Biochemist: The target is an ester cyclase from Actinomycetes: MRRYTRPAAVVTALGALSLAAFGTGAAAGTADRTTGSDSPSRVTAESVSWNHGTAQVNKRIMERYTSEYLPGRDPALASKFVSPDIVVHSGGQTWQGRDTYLGIVAANLKAFPDLKWTVQDMRAEGDTVAVRYTMTGTHEGPFAGVEATGKAIRSESMAFYRLSHGKIVEERAQLDMLGILRQMGAVPTA

The starting design is a 66-residue minibinder: MKKKMSDEAFEKAIERMETEKQEMDAVFEALAKSDGKNFKFYIKLMESYAEASEAFMRILQRYQQS

Predicted structure:
């Protein structure tokens, strides 16, 4: 019998659920110079070399973000890593501001109180770091129009983080939403 | 109304999501092999997947309401 589950409820905040893996955003910025009145001639071969060194610094910052902040998601630690002006893109939607970011993190934890992000890969290029995660959690609250099922969820996700002055200023994230919905029984398996 | 037509739209949205995910997975494997180059190309594919995901979620919502 090929049937899809008919969920009892509809959740119009699916954009926020598309961010279940990640937070929300602020306006994206470009890297600022921290040295004094040095010349703005950084668009040469030195710019390529600078981007390589900057990529390694940004990767180390993201290693700390994923090891220090993500496991507990303590709001008091968010300002260490997340710009007040962060912009987050996910599910075709955009959110701005660190407070909005924290609100979505909190909503995701209501749906999956044991939500865990395991880093599987991390690559850096210029001011941007790509991270691939395995997401795990137990479905214990409303998510995507589906009331708690108690089912264990395991999914792959990917996010690109742009950094400026050592803080995340932009996040682009996507969750395997179809896979998650199938594991909840809300959509037919293949 | 024909249930087949609603089911067909829903099934097509699922097929689109599967195709977009396969493309993302393939490009992610290429990215992992490429010293992190071409992030802009991969980000564009993520945006395509995000658009498909948003469209799918709207179809799911309408389907649940009918």
């Amino acid at each position: 019998m090929r049937r899809y589950t008919r969920p009892a409820a509809v959740v119009t905040a699916l954009g926020a659920l598309s961010l279940a893996a990640f937070g929300t955003g602020a306006a994206a910025g470009t890297a600022d110079r921290t040295t004094g009145s040095d010349s703005p001639s950084r668009v040469t071969a030195e710019s390529v070399s600078w981007n390589h060194g900057t990529a390694q610094v940004n990767k180390r910052i993201m290693e700390r973000y994923t090891s220090e902040y993500l496991p507990g998601r303590d709001p008091a630690l968010a300002s260490k890593f997340v710009s007040p002006d962060i912009v987050v893109h996910s599910g075709g939607q955009t959110w701005q501001g660190r407070d909005t970011y924290l609100g979505i993190v909190a909503a995701n934890l209501k749906a999956f109180p044991d939500l865990k992000w395991t880093v599987q890969d991390m690559r850096a290029e210029g001011d941007t770091v790509a991270v691939r995660y395995t997401m795990t959690g137990t479905h214990e609250g409303p998510f995507a129009g589906v009331e708690a099922t108690g089912k264990a969820i395991r999914s792959e996700s990917m996010a690109f983080y742009r950094l400026s002055h050592g803080k995340i200023v932009e996040e682009r994230a996507q969750l395997d939403m179809l896979g998650i919905l199938r594991q909840m029984g809300a959509v037919p398996t293949a | 109304m024909k249930k087949k037509m609603s089911d067909e739209a829903f099934e097509k949205a699922i097929e689109r999501m599967e195709t977009e995910k396969q493309e993302m997975d393939a490009v992610f494997e290429a990215l992992a092999k490429s010293d992190g180059k071409n992030f802009k190309f991969y980000i564009k594919l993520m945006e395509s997947y995000a658009e498909a995901s948003e469209a799918f979620m709207r179809i799911l919502q309408r389907y649940q309401q009918s």

What does the site look like?

Structural biologist: The binder's two helices lie across target strands carrying M158 and F160, and reach a target helix bearing M177, L178 and L181. Polar target residues, including R123, R132, R172, Q174 and R182, border these hydrophobic patches. Every structure and every effect on binding here is a computational prediction, not a measurement.

Biochemist: Let's call the best design so far the parent sequence. Would you expect D7S, M46Q and Y49K together to help this binder engage the target?

Structural biologist: No, they are predicted to hinder engagement. In binder helix 2, M46 rests against the target's M158, F160 and A173, whereas glutamine only grazes that area. Lysine at 49 loses the tyrosine's contact with target Q174, and the binder shifts. Position 7 makes no lasting contact either way, so I suspect the helix 2 mutations, though their effects can't be separated.

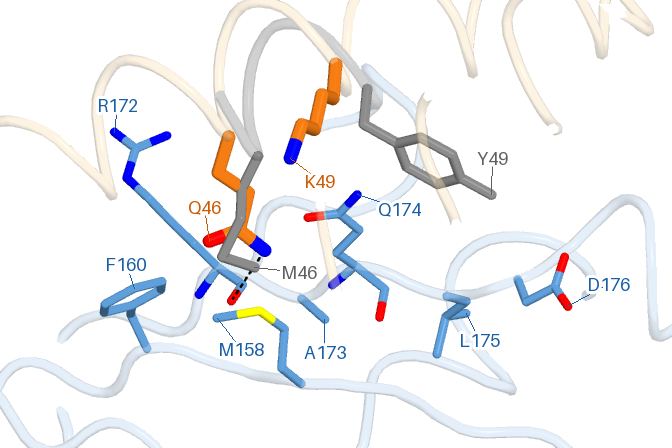
M46Q and Y49K near target M158, F160 and Q174, with old side chains gray, new ones orange and target residues blue. In every panel, a dashed line is a polar contact in that particular model; some don't hold up in repeat predictions, and the text doesn't count them.

Biochemist: Is this a worse binder after Y49D than the parent sequence is?

Structural biologist: Yes, it is predicted to bind far worse. The mutant can't be placed reliably on the target, so its contacts are unknown. Aspartate is short and charged, and presumably can't replace an aromatic ring lying against target Q174.

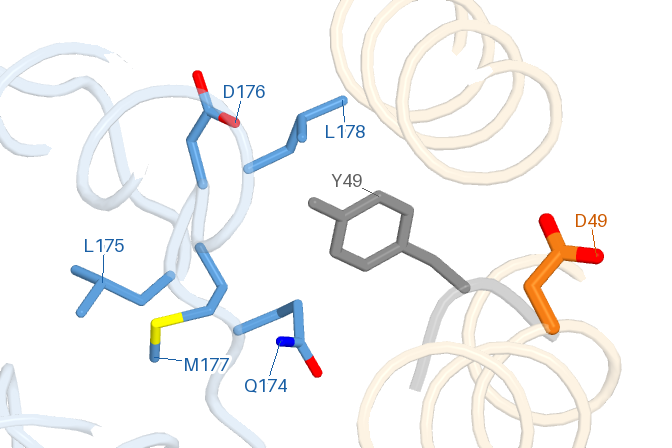
Y49D laid onto the parent's pose, near target Q174, L175 and D176.

Biochemist: Rate E18Q: helps, hurts, or neutral?

Structural biologist: Neutral, by prediction, so the parent sequence stays. E18, in binder helix 1, forms a salt bridge with target R182. Glutamine gives that up and only brushes the target's L178 and R182, which suggests the charge pair contributes little.

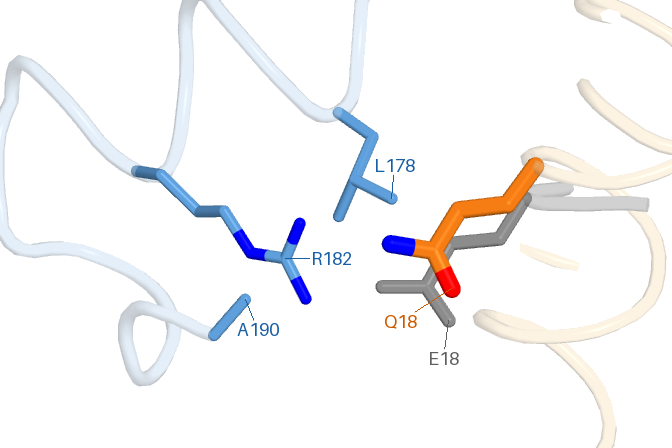
E18Q beside target L178 and R182.

Biochemist: Does combining A50G, E54K and S66Q reduce binding?

Structural biologist: No, it increases predicted binding, and this mutant becomes the parent sequence. In binder helix 2, A50 sits against target G91, while its glycine replacement makes a backbone-to-backbone hydrogen bond with target G92. E54 hardly reaches that loop, but K54 lies against G92 and hydrogen-bonds to its backbone. Removing a methyl group may let the helix approach more closely. The binder's terminal residue 66 has no stable contact in either model, but no single mutation can take the credit.

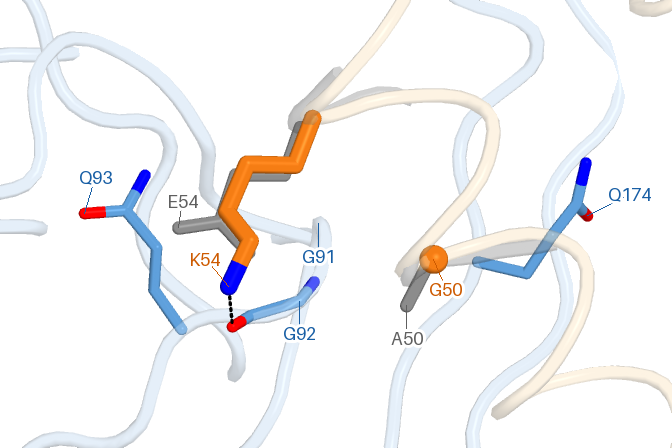
A50G and E54K beside target G91, G92 and Q93.

Biochemist: Claim: a mutant with N38L, Y42A and L60F binds about as well as the parent sequence. True or false?

Structural biologist: True, they are predicted to bind about equally, and the mutations aren't kept. Binder loop residue 38 loses a faint contact with target E125. In helix 2, alanine at 42 still meets target F160, and phenylalanine at 60 adds the target's V146 and A186 to leucine's partners, L181 and V187. Each change may be tolerated, or gains and losses may cancel.

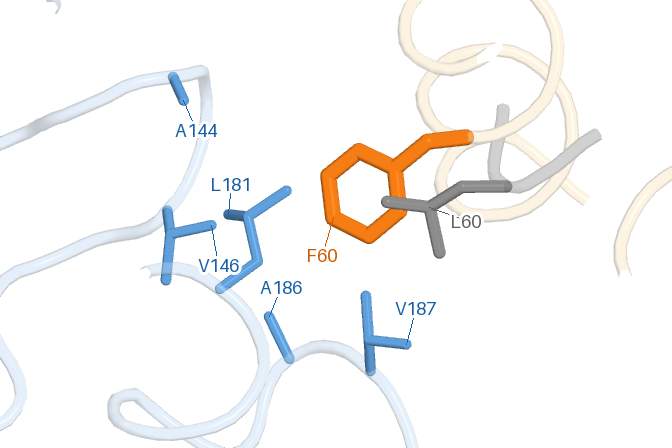
L60F among target V146, L181, A186 and V187.

Biochemist: Is E18D something I'd regret ordering, binding-wise?

Structural biologist: Not really; computed binding is essentially unchanged. Aspartate is one carbon shorter but still forms the salt bridge with target R182. The parent sequence keeps E18.

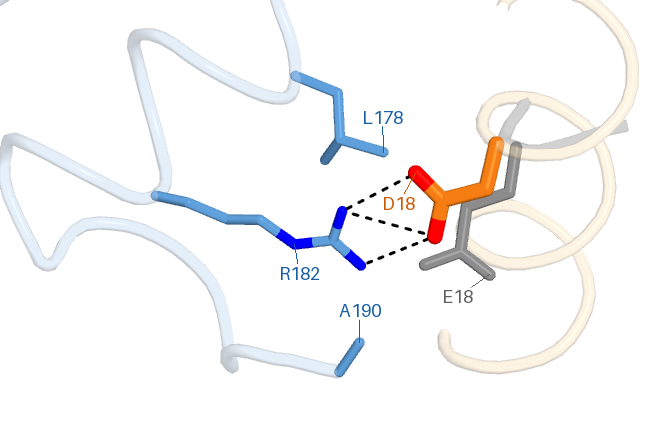
E18D beside target L178 and R182.

Biochemist: Would you expect F56I to help the binder engage?

Structural biologist: No, I'd expect it to hinder engagement. F56, in binder helix 2, leans on target L178, while isoleucine finds no steady partner. Nearby, binder M57 loses target M177, and binder L60 loses target V187. Being hydrophobic seems insufficient here; the ring's reach probably matters.

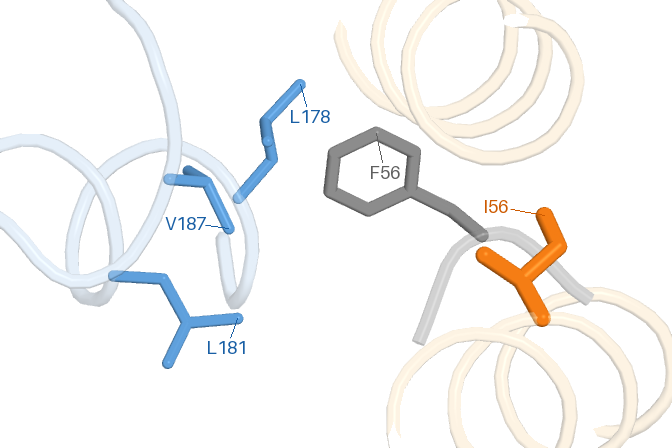
F56I near target L178, L181 and V187.

Biochemist: Is the binder worse than the parent sequence after N38I, E51V and M57Q?

Structural biologist: Yes, predicted binding is far worse, and no dependable bound arrangement emerges. In the parent, binder N38 and E51 only skim the target, whereas M57 in helix 2 nestles against the target's M177 and L181. A polar amide on that hydrophobic patch is a plausible cause, but this mutant doesn't isolate it.

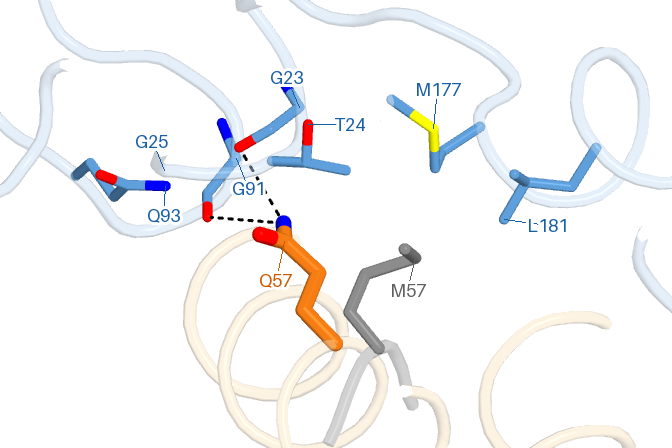
M57Q near target M177 and L181.

Biochemist: How would you rate K4P: helpful, harmful or neutral?

Structural biologist: Helpful in the prediction, so it joins the parent sequence. Neither residue makes a lasting target contact from this spot in the binder's N-terminal loop. Elsewhere, binder I14 gains target P188 and binder K21 forms a salt bridge with target D176, while binder I43 loses target R172. Proline restricts the backbone and might steady the loop, but the contacts don't directly explain the gain.

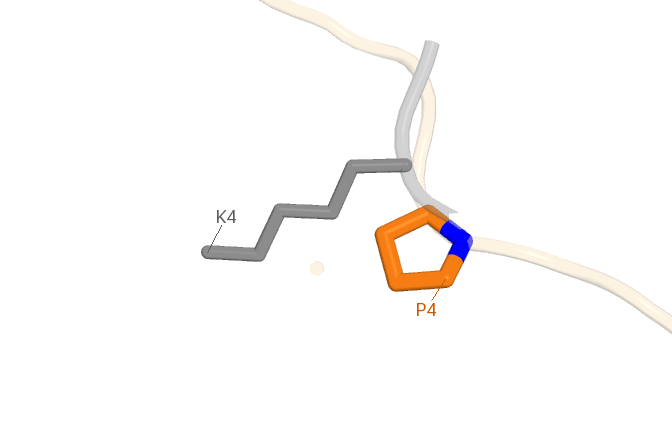
K4P, with no target residue close enough to draw.

Biochemist: Does K37L reduce binding to the target?

Structural biologist: Yes, it reduces modelled binding. K37, in the loop between the binder's helices, lightly touches target E125; leucine doesn't. The neighboring binder residues N38 and F39 also lose their backbone hydrogen bonds to E125. A hydrophobic side chain here may disturb how the loop meets that acidic residue.

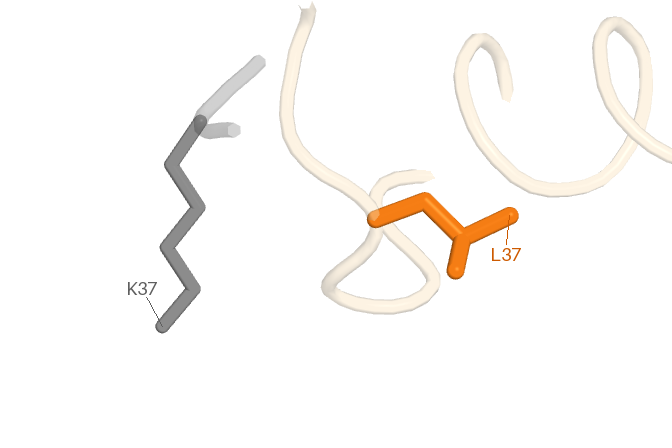
K37L with the old binder laid onto the new pose and no target residue close enough to draw.

Biochemist: True or false: the F28H mutant and the parent sequence bind about equally?

Structural biologist: False; the mutant is predicted to bind far better and becomes the parent sequence. F28, in binder helix 1, lies over the target strand holding E156, S157 and M158. Histidine keeps those contacts, adds packing against target R132, and hydrogen-bonds to both R132 and target Q174. Binder L31 also gains contacts with the target's R123 and R132, though some hydrophobic contacts elsewhere disappear. The site seems to suit a flat ring whose nitrogens can satisfy polar neighbors, which phenylalanine lacks.

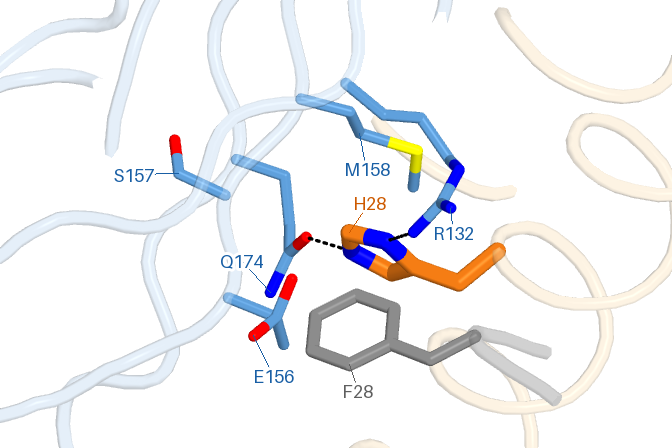
F28H among target R132, E156, S157, M158 and Q174.

Biochemist: Would I regret ordering H28L, F39N and Q61L together?

Structural biologist: Probably; predicted binding gets much worse. Leucine at 28 keeps the packing but loses the hydrogen bonds. F39, at the start of binder helix 2, fits against target R123 through E125, T128 through A130, and F160, whereas the smaller, polar asparagine retains only F160. Binder position 61 is marginal before and after. Either of the first two mutations could be costly.

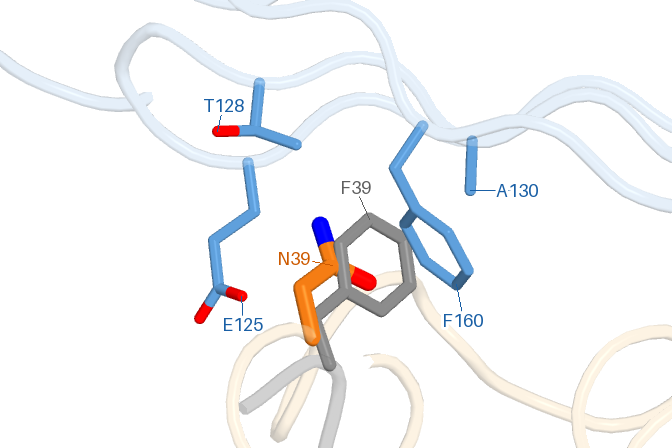
F39N near target E125, T128, A130 and F160, with the old binder laid onto the new pose.

Biochemist: Would you expect H28L alone to help engagement?

Structural biologist: No, it is predicted to hinder it. Leucine can't hydrogen-bond through its side chain to the target's R132 or Q174, and here it touches only target M158. That supports a role for histidine's polar ring. The drop is smaller than the triple mutant's, so the other mutations probably add damage there, with F39N the likelier source.

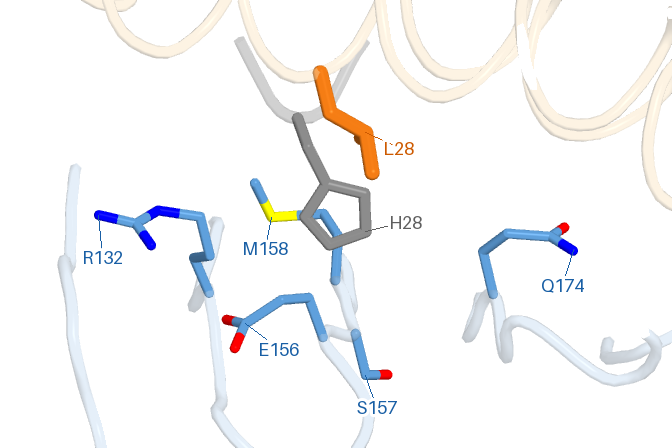
H28L near target R132, M158 and Q174.

Biochemist: On the current parent sequence, does E18D make a worse binder?

Structural biologist: No, it is expected to bind about the same, and E18 stays. The salt bridge with target R182 again survives, and binder I14 loses its contact with target V187 at no evident cost.

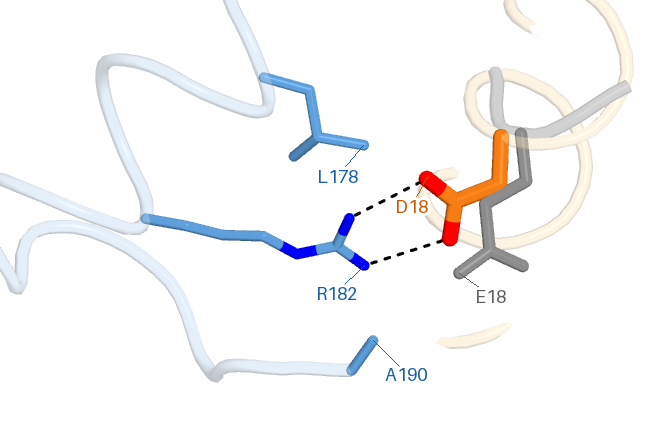
E18D near target L178, R182 and A190.

Biochemist: Rate K37T: helps, hurts, or neutral?

Structural biologist: Predicted neutral, so it isn't adopted. Threonine keeps the binder loop's glancing contact with target E125. Set beside the leucine result, this suggests the positive charge is dispensable, while a polar side chain may be preferable.

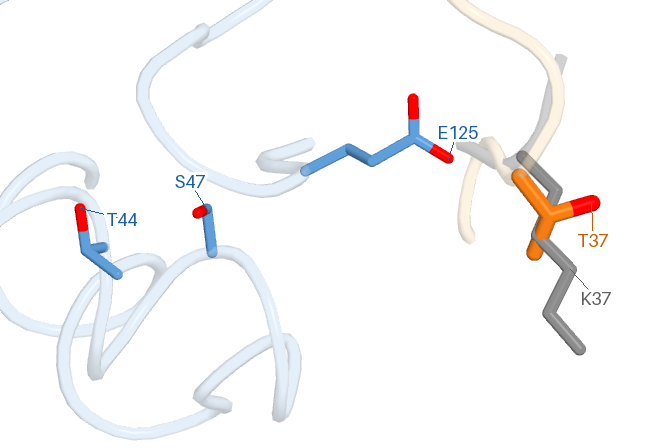
K37T near target T44, S47 and E125.

Biochemist: Does Q61E reduce binding?

Structural biologist: No, predicted binding holds, and the parent sequence stands. Q61, late in binder helix 2, only grazes target V11, and glutamate has no persistent contact. There seems to be little to lose at this edge.

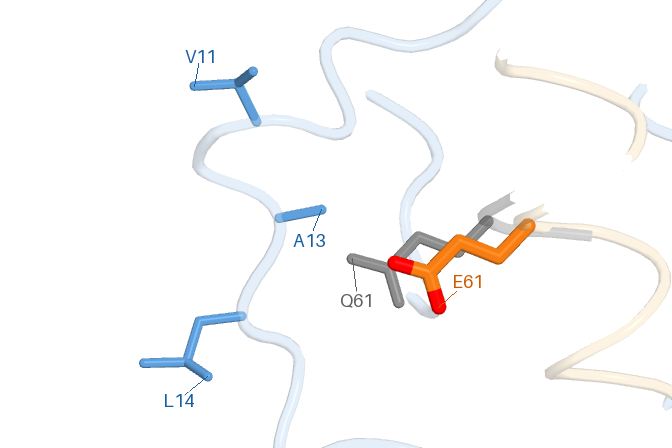
Q61E near target V11, A13 and L14.

Biochemist: Which design comes out best overall?

Structural biologist: The one carrying K4P, F28H, A50G, E54K and S66Q. It is predicted to bind far better than the starting design, with a confidently modelled interface in which binder Q66 also reaches target R6. Its sequence is: MKKPMSDEAFEKAIERMETEKQEMDAVHEALAKSDGKNFKFYIKLMESYGEASKAFMRILQRYQQQ

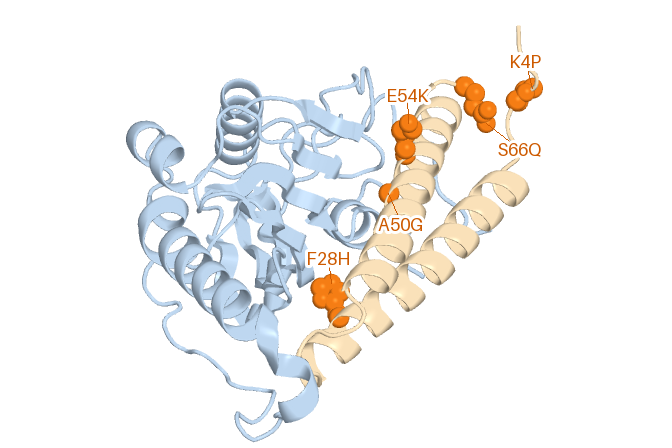
The final complex, with the target pale blue, the binder pale orange and side chains that differ from the start as orange spheres.

Biochemist: So what does this target want from a binder?

Structural biologist: The predictions favor hydrophobic coverage combined with well-placed hydrogen bonds. The clearest preference is histidine at binder position 28, covering target M158 while bonding to the target's R132 and Q174. Single mutations also support the binder's aromatic Y49 against target Q174 and F56 against target L178. Proline is favored at position 4, for unclear reasons.

Less certainly, because they come from combined mutations, the predictions favor large hydrophobic residues at binder F39 and M46 over the target's strands and at M57 against its helix, plus binder G50 and K54 beside the target's G92 backbone.

They argue against aspartate at binder position 49, isoleucine at 56 and leucine at 28 or 37, and probably against polar amides at 39, 46 and 57. Positions 18 and 61 accept conservative changes with little predicted effect on binding.